Side-chain swaps in a minibinder for a Sphingomonas MarR-type protein

The target is an HTH marR-type domain-containing protein from Sphingomonas.

Target sequence: MSRKKQDPADTEQPGDPIAAPGSIEELMCARAEADHRASVESIIRVREARGKFMPENWFSDPAWDILLRLYQAYLDGLERTVGDLGSFASTSPATTIRWLDVLTARGWIHRRRDERDQRRVFITLSEEGAEQMRECFEQMRKIC

Starting binder sequence: MRPVEEMSDEELDEEAEETERELMESDDPADLRLWLRFMMILDLLEASGSGSMARLRRELRELIEAFRRRRAAQ

Structure prediction before any mutation:
């Protein structure tokens, strides 16, 4: 049992324009992911700018911040640690863990402890969590 | 309880904040899906210029109405 050298969710580079879809559905999924990647980045940038200039209390949505970053990582074939997510949400480690517990119980995220460094825990969206985020961003695209 | 269509934009924003808070605290999976929609719309409203505001506020009213219907059915 070896640690995977490649991200198992990504045999192709994200954003590779020569990823040749074999069907119309595959072409549409690739285009939707590229659109969502730009959208999630924009939302994150606005929220980061807002947090820099505003008092923190009334813009602190830790669970939403966590989900945005997990969806960004999902689209890029990356994993985030608990520490990464705490930094993004500008919140205490205890608050971060509490929301991760909630999202885990709801089946929207998975946790995996790093076998090489037990202090690190990786977080990814589950299939259901990724589907919910995809639906959310697709509905936003139709509104805008 | 006042009809959502009669609310001013400020009243709508206050109602949306309370509704979002209640949705976030819910154990019901359908409420969490509705919460996602709320968070997205609220972010878009803060980022938008005037071109999309009316459409986004209609979406917000519909989401609040959906939440009220779910609570009335409990």
């Amino acid at each position: 049992m070896s640690r995977k050298k490649q991200d198992p969710a990504d045999t192709e580079q994200p954003g590779d324009p020569i990823a040749a879809p074999g069907s119309i559905e595959e072409l549409m999924c690739a285009r939707a992911e590229a659109d969502h990647r730009a959208s999630v980045e924009s939302i994150i940038r606005v929220r980061e700018a807002r947090g820099k200039f505003m008092p923190e209390n009334w813009f602190s949505d830790p669970a939403w911040d966590i989900l945005l970053r997990l969806y960004q990582a999902y689209l890029d074939g990356l994993e985030r640690t608990v520490g990464d997510l705490g930094s993004f949400a500008s919140t205490s480690p205890a608050t971060t863990i509490r929301w991760l517990d909630v999202l885990t119980a709801r089946g929207w995220i998975h946790r995996r402890r790093d076998e090489r460094d037990q202090r690190r825990v990786f977080i990814t969206l589950s299939e259901e969590g990724a589907e919910q985020m995809r639906e959310c961003f697709e509905q936003m695209r139709k509104i805008c | 309880m006042r009809p959502v269509e009669e609310m001013s934009d400020e009243e709508l924003d206050e109602e949306a904040e309370e509704t979002e808070r209640e949705l976030m605290e819910s154990d019901d999976p359908a409420d969490l899906r509705l919460w996602l929609r709320f968070m997205m719309i609220l972010d878009l409203l803060e980022a938008s210029g005037s071109g999309s505001m009316a459409r986004l506020r209609r979406e917000l009213r519909e989401l609040i109405e959906a939440f009220r219907r779910r609570r009335a059915a409990q």

All structures and binding effects described here come from computation, not from experiment.

1. Problem: What does W35L/R37N, in the binder's second helix, do to the starting design? Solution: The pair is predicted to be very harmful. Binder W35 lies against target A63, W64 and L67, while R37 only grazes target Q139. The mutant has no reliable binding pose. Losing the broad aromatic ring is a plausible cause, but the swaps are not tested separately. The starting design remains the reference, the best design so far.

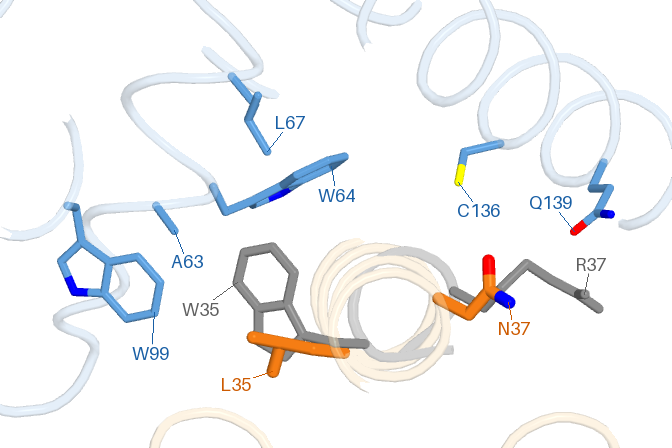
W35L/R37N is shown near target A63, W64, L67 and Q139, with old side chains in gray, new ones in orange and target residues in blue. The close-ups each come from a single predicted structure, whose polar contacts are dashed; the text follows the consensus of the predictions, so the two can differ.

2. Problem: How does R33D, also in helix 2, affect the binder? Solution: It is expected to hurt badly. Binder R33 rests against target Q132, and with aspartate the complex can no longer be modelled with confidence. The swap both shortens the side chain and reverses its charge, and either change could be responsible. R33 stays.

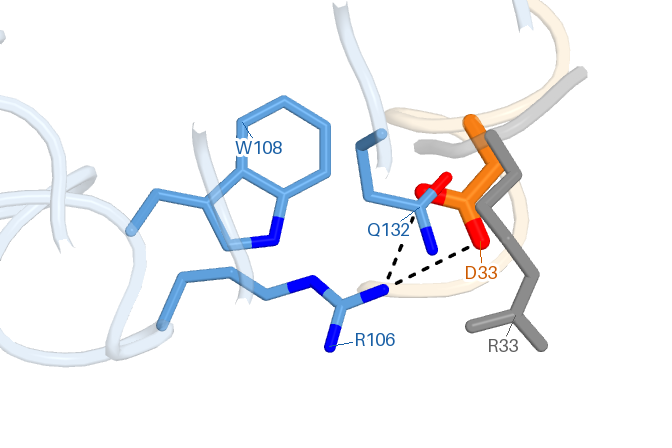
R33D is shown with target R106, W108 and Q132.

3. Problem: What follows from shortening a helix 2 acid with E46D? Solution: The swap is predicted to be neutral. Binder E46 forms a salt bridge with target R50, and D46 forms it too. The long, flexible arginine can presumably reach either carboxylate. With nothing gained, the reference keeps E46.

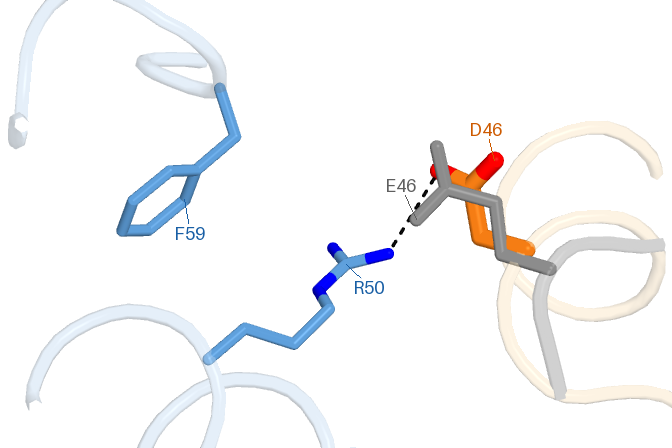
E46D is shown with target R50 and F59.

4. Problem: How does M40L, in the middle of helix 2, fare? Solution: It is computed to be favorable. Binder M40 sits among target I43, W64, C136, F137 and M140, and leucine keeps all but I43. Elsewhere, binder D27 gains a salt bridge with target R106, and binder I41 meets target M140. Leucine is less flexible than methionine and suits a helix well, so it may fill this hydrophobic pocket at a lower cost in freedom of movement. This mutant becomes the reference.

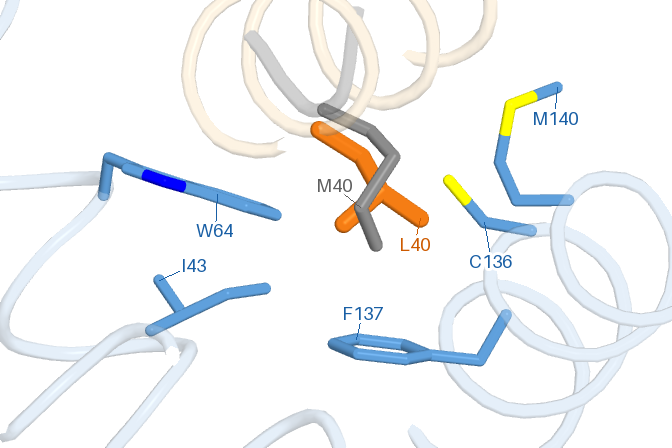
M40L is shown among target I43, W64, C136, F137 and M140.

5. Problem: What happens when helix 2 takes L32R/L44Y? Solution: The combination is predicted to be strongly deleterious. Binder L32 leans on target R106 and W108, and L44 on target M140, whereas the mutant finds no dependable placement. Arginine would bring a positive charge beside target R106, and tyrosine may be too bulky for the space by M140. Either could account for the result, and both leucines stay.

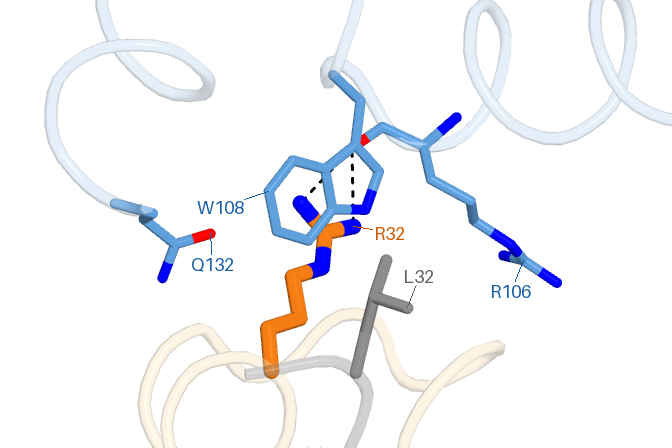
L32R is shown with target R106, W108 and Q132.

6. Problem: What is the effect of exchanging aromatic rings with W35Y? Solution: The swap is predicted to be harmless, though it brings no gain. In helix 2, Y35 still covers target A63 and W64 but gives up tryptophan's contact with target L67. Together with the first mutant, this suggests that a flat aromatic face matters more than the reach to L67. The reference keeps W35.

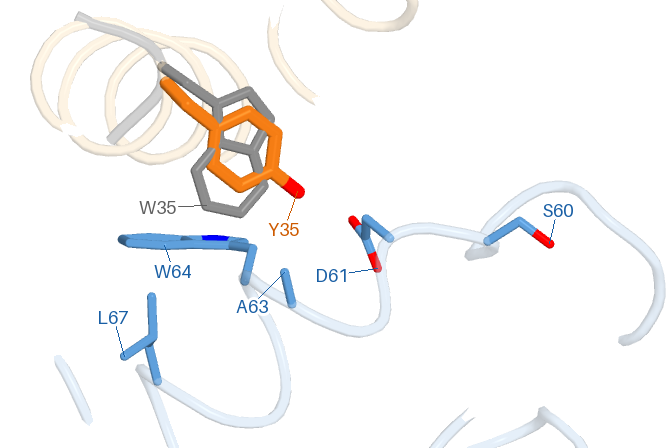
W35Y is shown with target D61, A63, W64 and L67.

7. Problem: How does the binder respond to A47M/L56W? Solution: These swaps are computed to be highly unfavorable. Binder A47, in helix 2, only brushes target V46, and L56, in helix 3, rests on target C144. No trustworthy pose emerges for the mutant. Both side chains grow, so crowding against the target or within the binder is a reasonable guess, though neither swap can be singled out. Neither is kept.

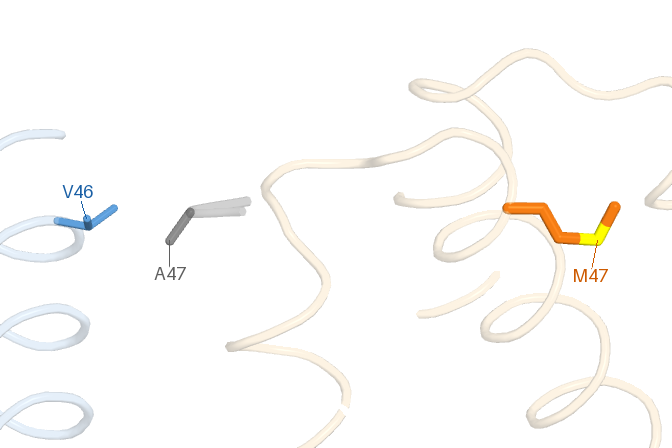
A47M is shown near target V46, with the mutant laid onto the reference pose.

8. Problem: What does L44E do on its own? Solution: It is expected to hurt severely. Binder L44, in helix 2, makes a nonpolar contact with target M140, and with glutamate the binding pose becomes uncertain. A carboxylate is costly to bury against methionine. Since the mutant containing L44Y also fares poorly, this site probably prefers a nonpolar side chain of moderate size. L44 stays.

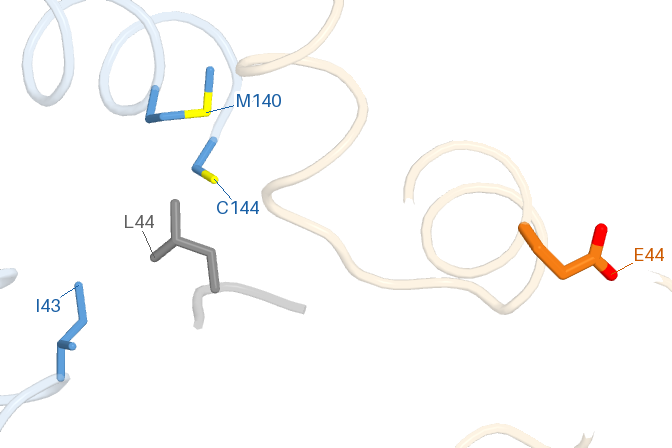
L44E is shown near target I43, M140 and C144, with the mutant laid onto the reference pose.

9. Problem: What comes of replacing methionines in helices 1 and 2 with M24V/M39E? Solution: The pair is predicted to be very beneficial. Binder V24 keeps methionine's contact with target W99 and adds a backbone hydrogen bond to target R106. E39 still touches target W64 but puts a negative charge near target D61. Binder W35 also gains target W108, while L36 loses target M133. The new hydrogen bond is an easier explanation than the neighboring like charges, but neither swap is isolated. Both enter the new reference.

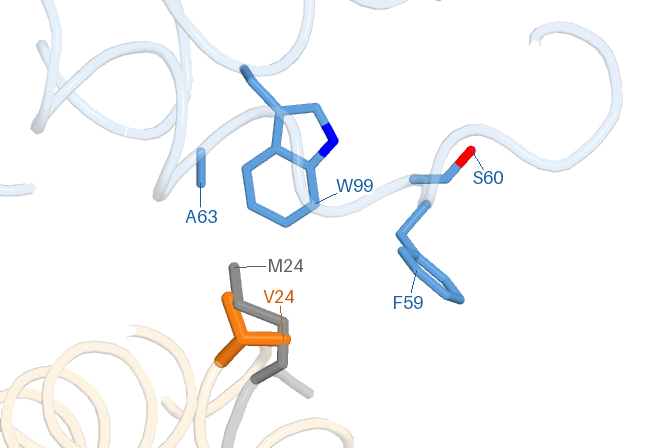
M24V is shown with target F59, S60, A63 and W99.

10. Problem: Where does L40F/D43Q, in helix 2, leave the design? Solution: It is predicted to be very harmful. Binder L40 fills the pocket of target W64, C136, F137 and M140. Binder D43 touches target I43, forms a salt bridge with target R47 and hydrogen-bonds to target W64. The mutant cannot be placed with confidence. Phenylalanine may overfill a pocket that accepts methionine and leucine, and glutamine lacks the charge to pair with R47. The reference is unchanged.

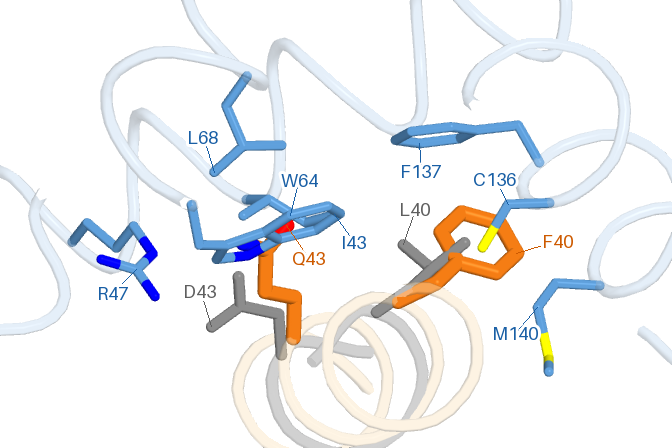
L40F/D43Q is shown near target I43, R47, W64, C136, F137 and M140, with the mutant laid onto the reference pose.

11. Problem: How does L32M/E39M, which returns position 39 to methionine, compare with the reference? Solution: The pair is expected to help. Binder M32 lies on target R106 and W108 just as leucine does. M39 contacts target D61 and W64 without the like charge of glutamate. Binder E25 gains target W99 and L36 regains target M133, while W35 loses target W108. Relief of the repulsion at D61 may contribute, though its share cannot be separated from that of L32M. This mutant is the new reference, and V24 carries forward with it.

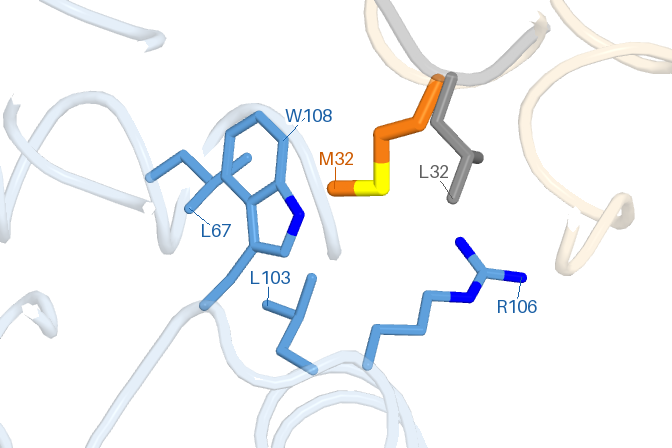
L32M is shown with target L67, L103, R106 and W108.

12. Problem: What is the result of L36I/E59L? Solution: The mutant is computed to be strongly unfavorable. Binder L36, in helix 2, nestles among target W64, W108, Q132, M133 and C136, and E59, in helix 3, lies on target M140 and I143. After the swaps, no convincing pose is found. Isoleucine branches closer to the backbone than leucine and may fit that enclosed site poorly, but E59L could matter as well. Neither is adopted.

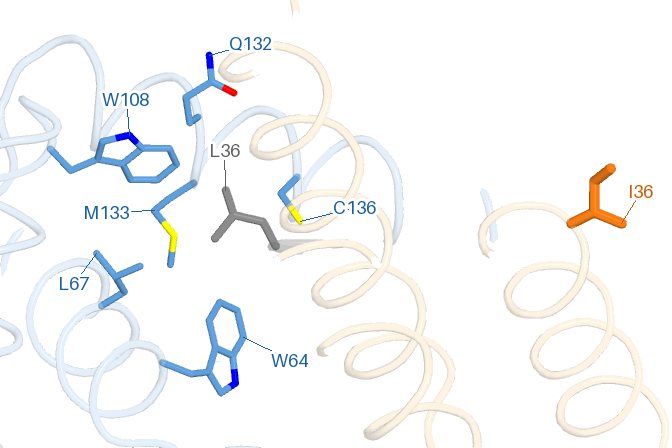
L36I is shown near target W64, W108, Q132, M133 and C136, with the mutant laid onto the reference pose.

13. Problem: What does M39L/D43V do to helix 2's hold on the target? Solution: It is predicted to be highly deleterious. Binder M39 touches target D61 and W64, and D43 pairs with target R47 and hydrogen-bonds to target W64. The mutant's position on the target is unresolved. Valine can make neither polar interaction, and, like the earlier glutamine, it removes the charge facing R47. This points toward a need for aspartate, although D43 is never swapped alone. The reference stands.

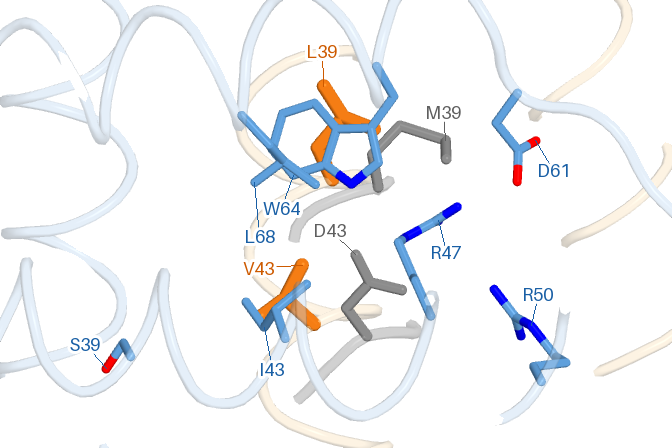
M39L/D43V is shown near target I43, R47, R50, D61 and W64, with the mutant laid onto the reference pose.

14. Problem: How does E25Q/R37T, spanning helices 1 and 2, turn out? Solution: It is expected to hurt considerably. Binder E25 rests on target W99, whereas Q25 only skims W99 and R106. R37 now hydrogen-bonds to target Q139, but T37 merely brushes target C136 and M140. Binder M32, E46 and S52 also lose their contacts with target R106, V46 and C144, respectively. Threonine is probably too short to reach Q139, though the wider loosening could stem from either swap. Both are dropped.

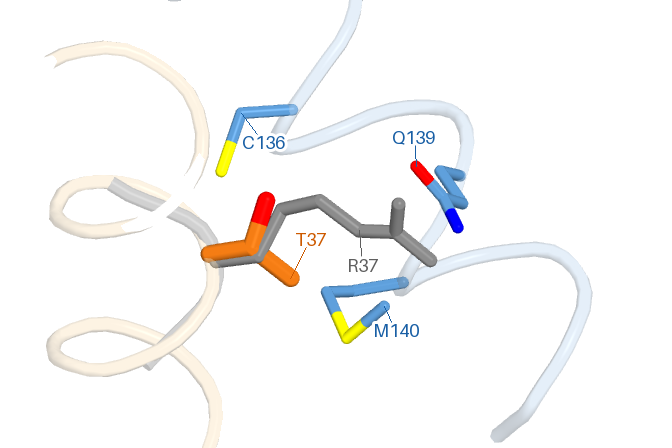
R37T is shown with target C136, Q139 and M140.

15. Problem: What does R55L change in helix 3? Solution: The swap is predicted to be neutral. Binder R55 lies on target I143 and hydrogen-bonds to the backbone of I143 and C144, while leucine hardly reaches I143. Binder S52 also loses target C144, and E59 loses target M140. These contacts at the very end of the target chain apparently add little, perhaps because water competes for exposed hydrogen bonds. The reference keeps R55.

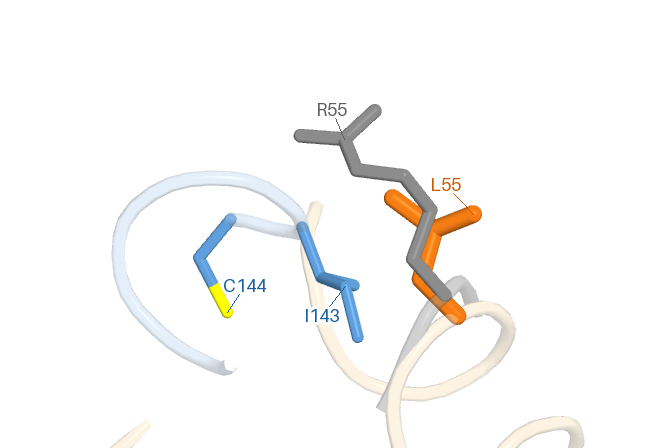
R55L is shown with target I143 and C144.

16. Problem: What happens with L36E/M39L in helix 2? Solution: The pair is computed to be very unfavorable. The binder moves to a different pose. E36 leaves leucine's site around target W64, W108 and M133, instead touching target I97 and V121 and forming a salt bridge with target R111. L39 meets target V82, R119 and V121 in place of D61 and W64. A charge probably suits the original, largely nonpolar site poorly, but M39L appears in both this mutant and mutant 13 and may share the blame. Neither swap is kept.

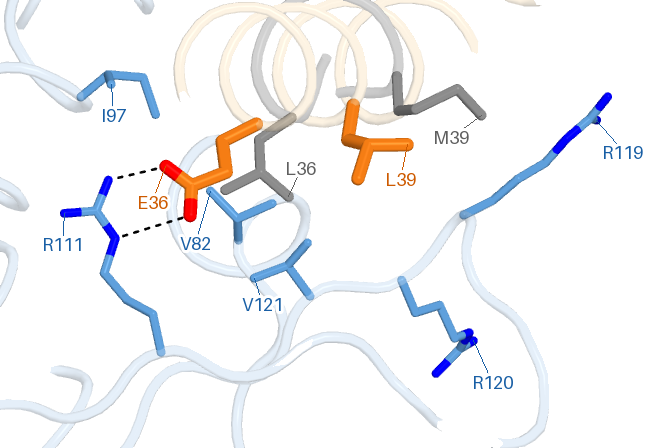
L36E/M39L is shown with target V82, I97, R111, R119 and V121, with the old binder laid onto the new pose.

17. Problem: How does D27S, in the loop between helices 1 and 2, affect the design? Solution: It is predicted to be harmless. Binder D27 forms a salt bridge with target R106, which serine only just touches. Binder M32 loses target R106 and S52 loses target C144, while E46 packs against target R50. The loop's salt bridge seems dispensable, as ion pairs on a surface often are. With no improvement, D27 stays.

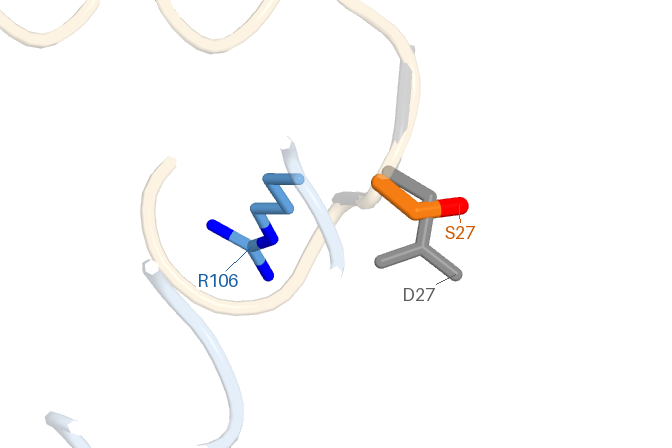
D27S is shown with target R106.

18. Problem: What is the outcome of R33L/E59S, in helices 2 and 3? Solution: The mutant is predicted to be strongly harmful. Binder L33 keeps arginine's contact with target Q132 and adds target W108. S59 loses glutamate's contact with target M140 and scarcely meets I143, and binder S52 loses target C144. Helix 3 may be less well seated, yet similar losses with R55L cost little, so the contacts do not fully explain the drop. The reference is unchanged.

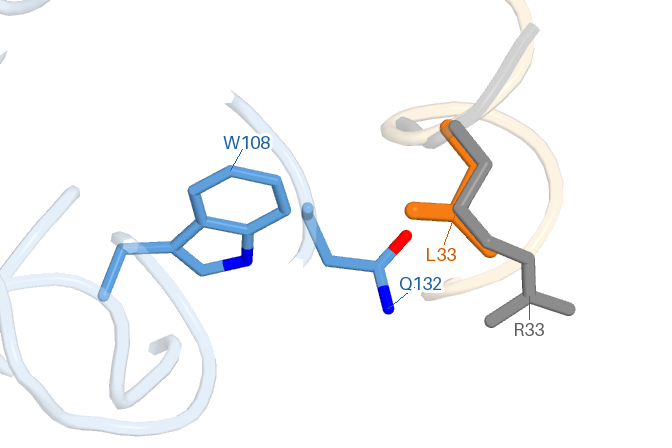
R33L is shown with target W108 and Q132.

The best design overall is mutant 11, which differs from the start by M24V/L32M/M40L. It is predicted to be a large improvement on the starting design, and its interface is modelled with confidence.

Final binder sequence: MRPVEEMSDEELDEEAEETERELVESDDPADMRLWLRFMLILDLLEASGSGSMARLRRELRELIEAFRRRRAAQ

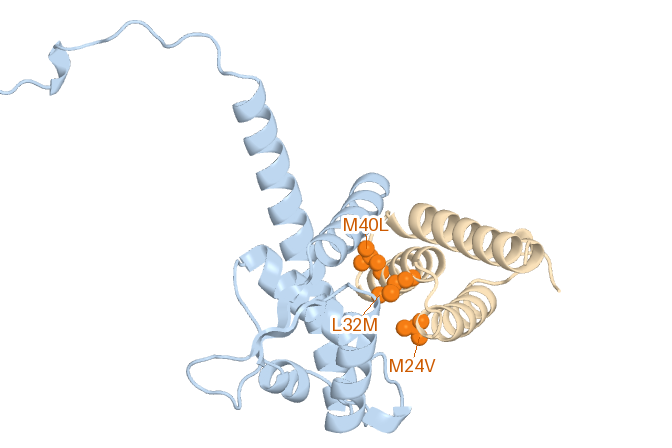
The final complex is shown with the target in pale blue, the binder in pale orange and the side chains that differ from the start as orange spheres.

The predictions favor a binder whose second helix lays a nonpolar stripe across target W64, W108, C136 and M140. That means an aromatic residue at binder position 35, leucines at 36, 40 and 44, and methionines at 32 and 39, with valine at 24 in helix 1 against target W99. Beside this stripe, they favor keeping D43 for target R47 and W64, R33 for target Q132, R37 for target Q139, and E59 over target M140 and I143. Many of these preferences rest on paired swaps and are less certain than those at positions 33, 35, 40 and 44.

Position 46 accepts either acid opposite target R50, and the polar contacts of D27 and R55 can each be lost at little predicted cost. The predictions argue most directly against acids at 33 and 44. More tentatively, they argue against a charge at 32 or 36, bulkier side chains at 40, 44, 47 or 56, and removing the charge at 43.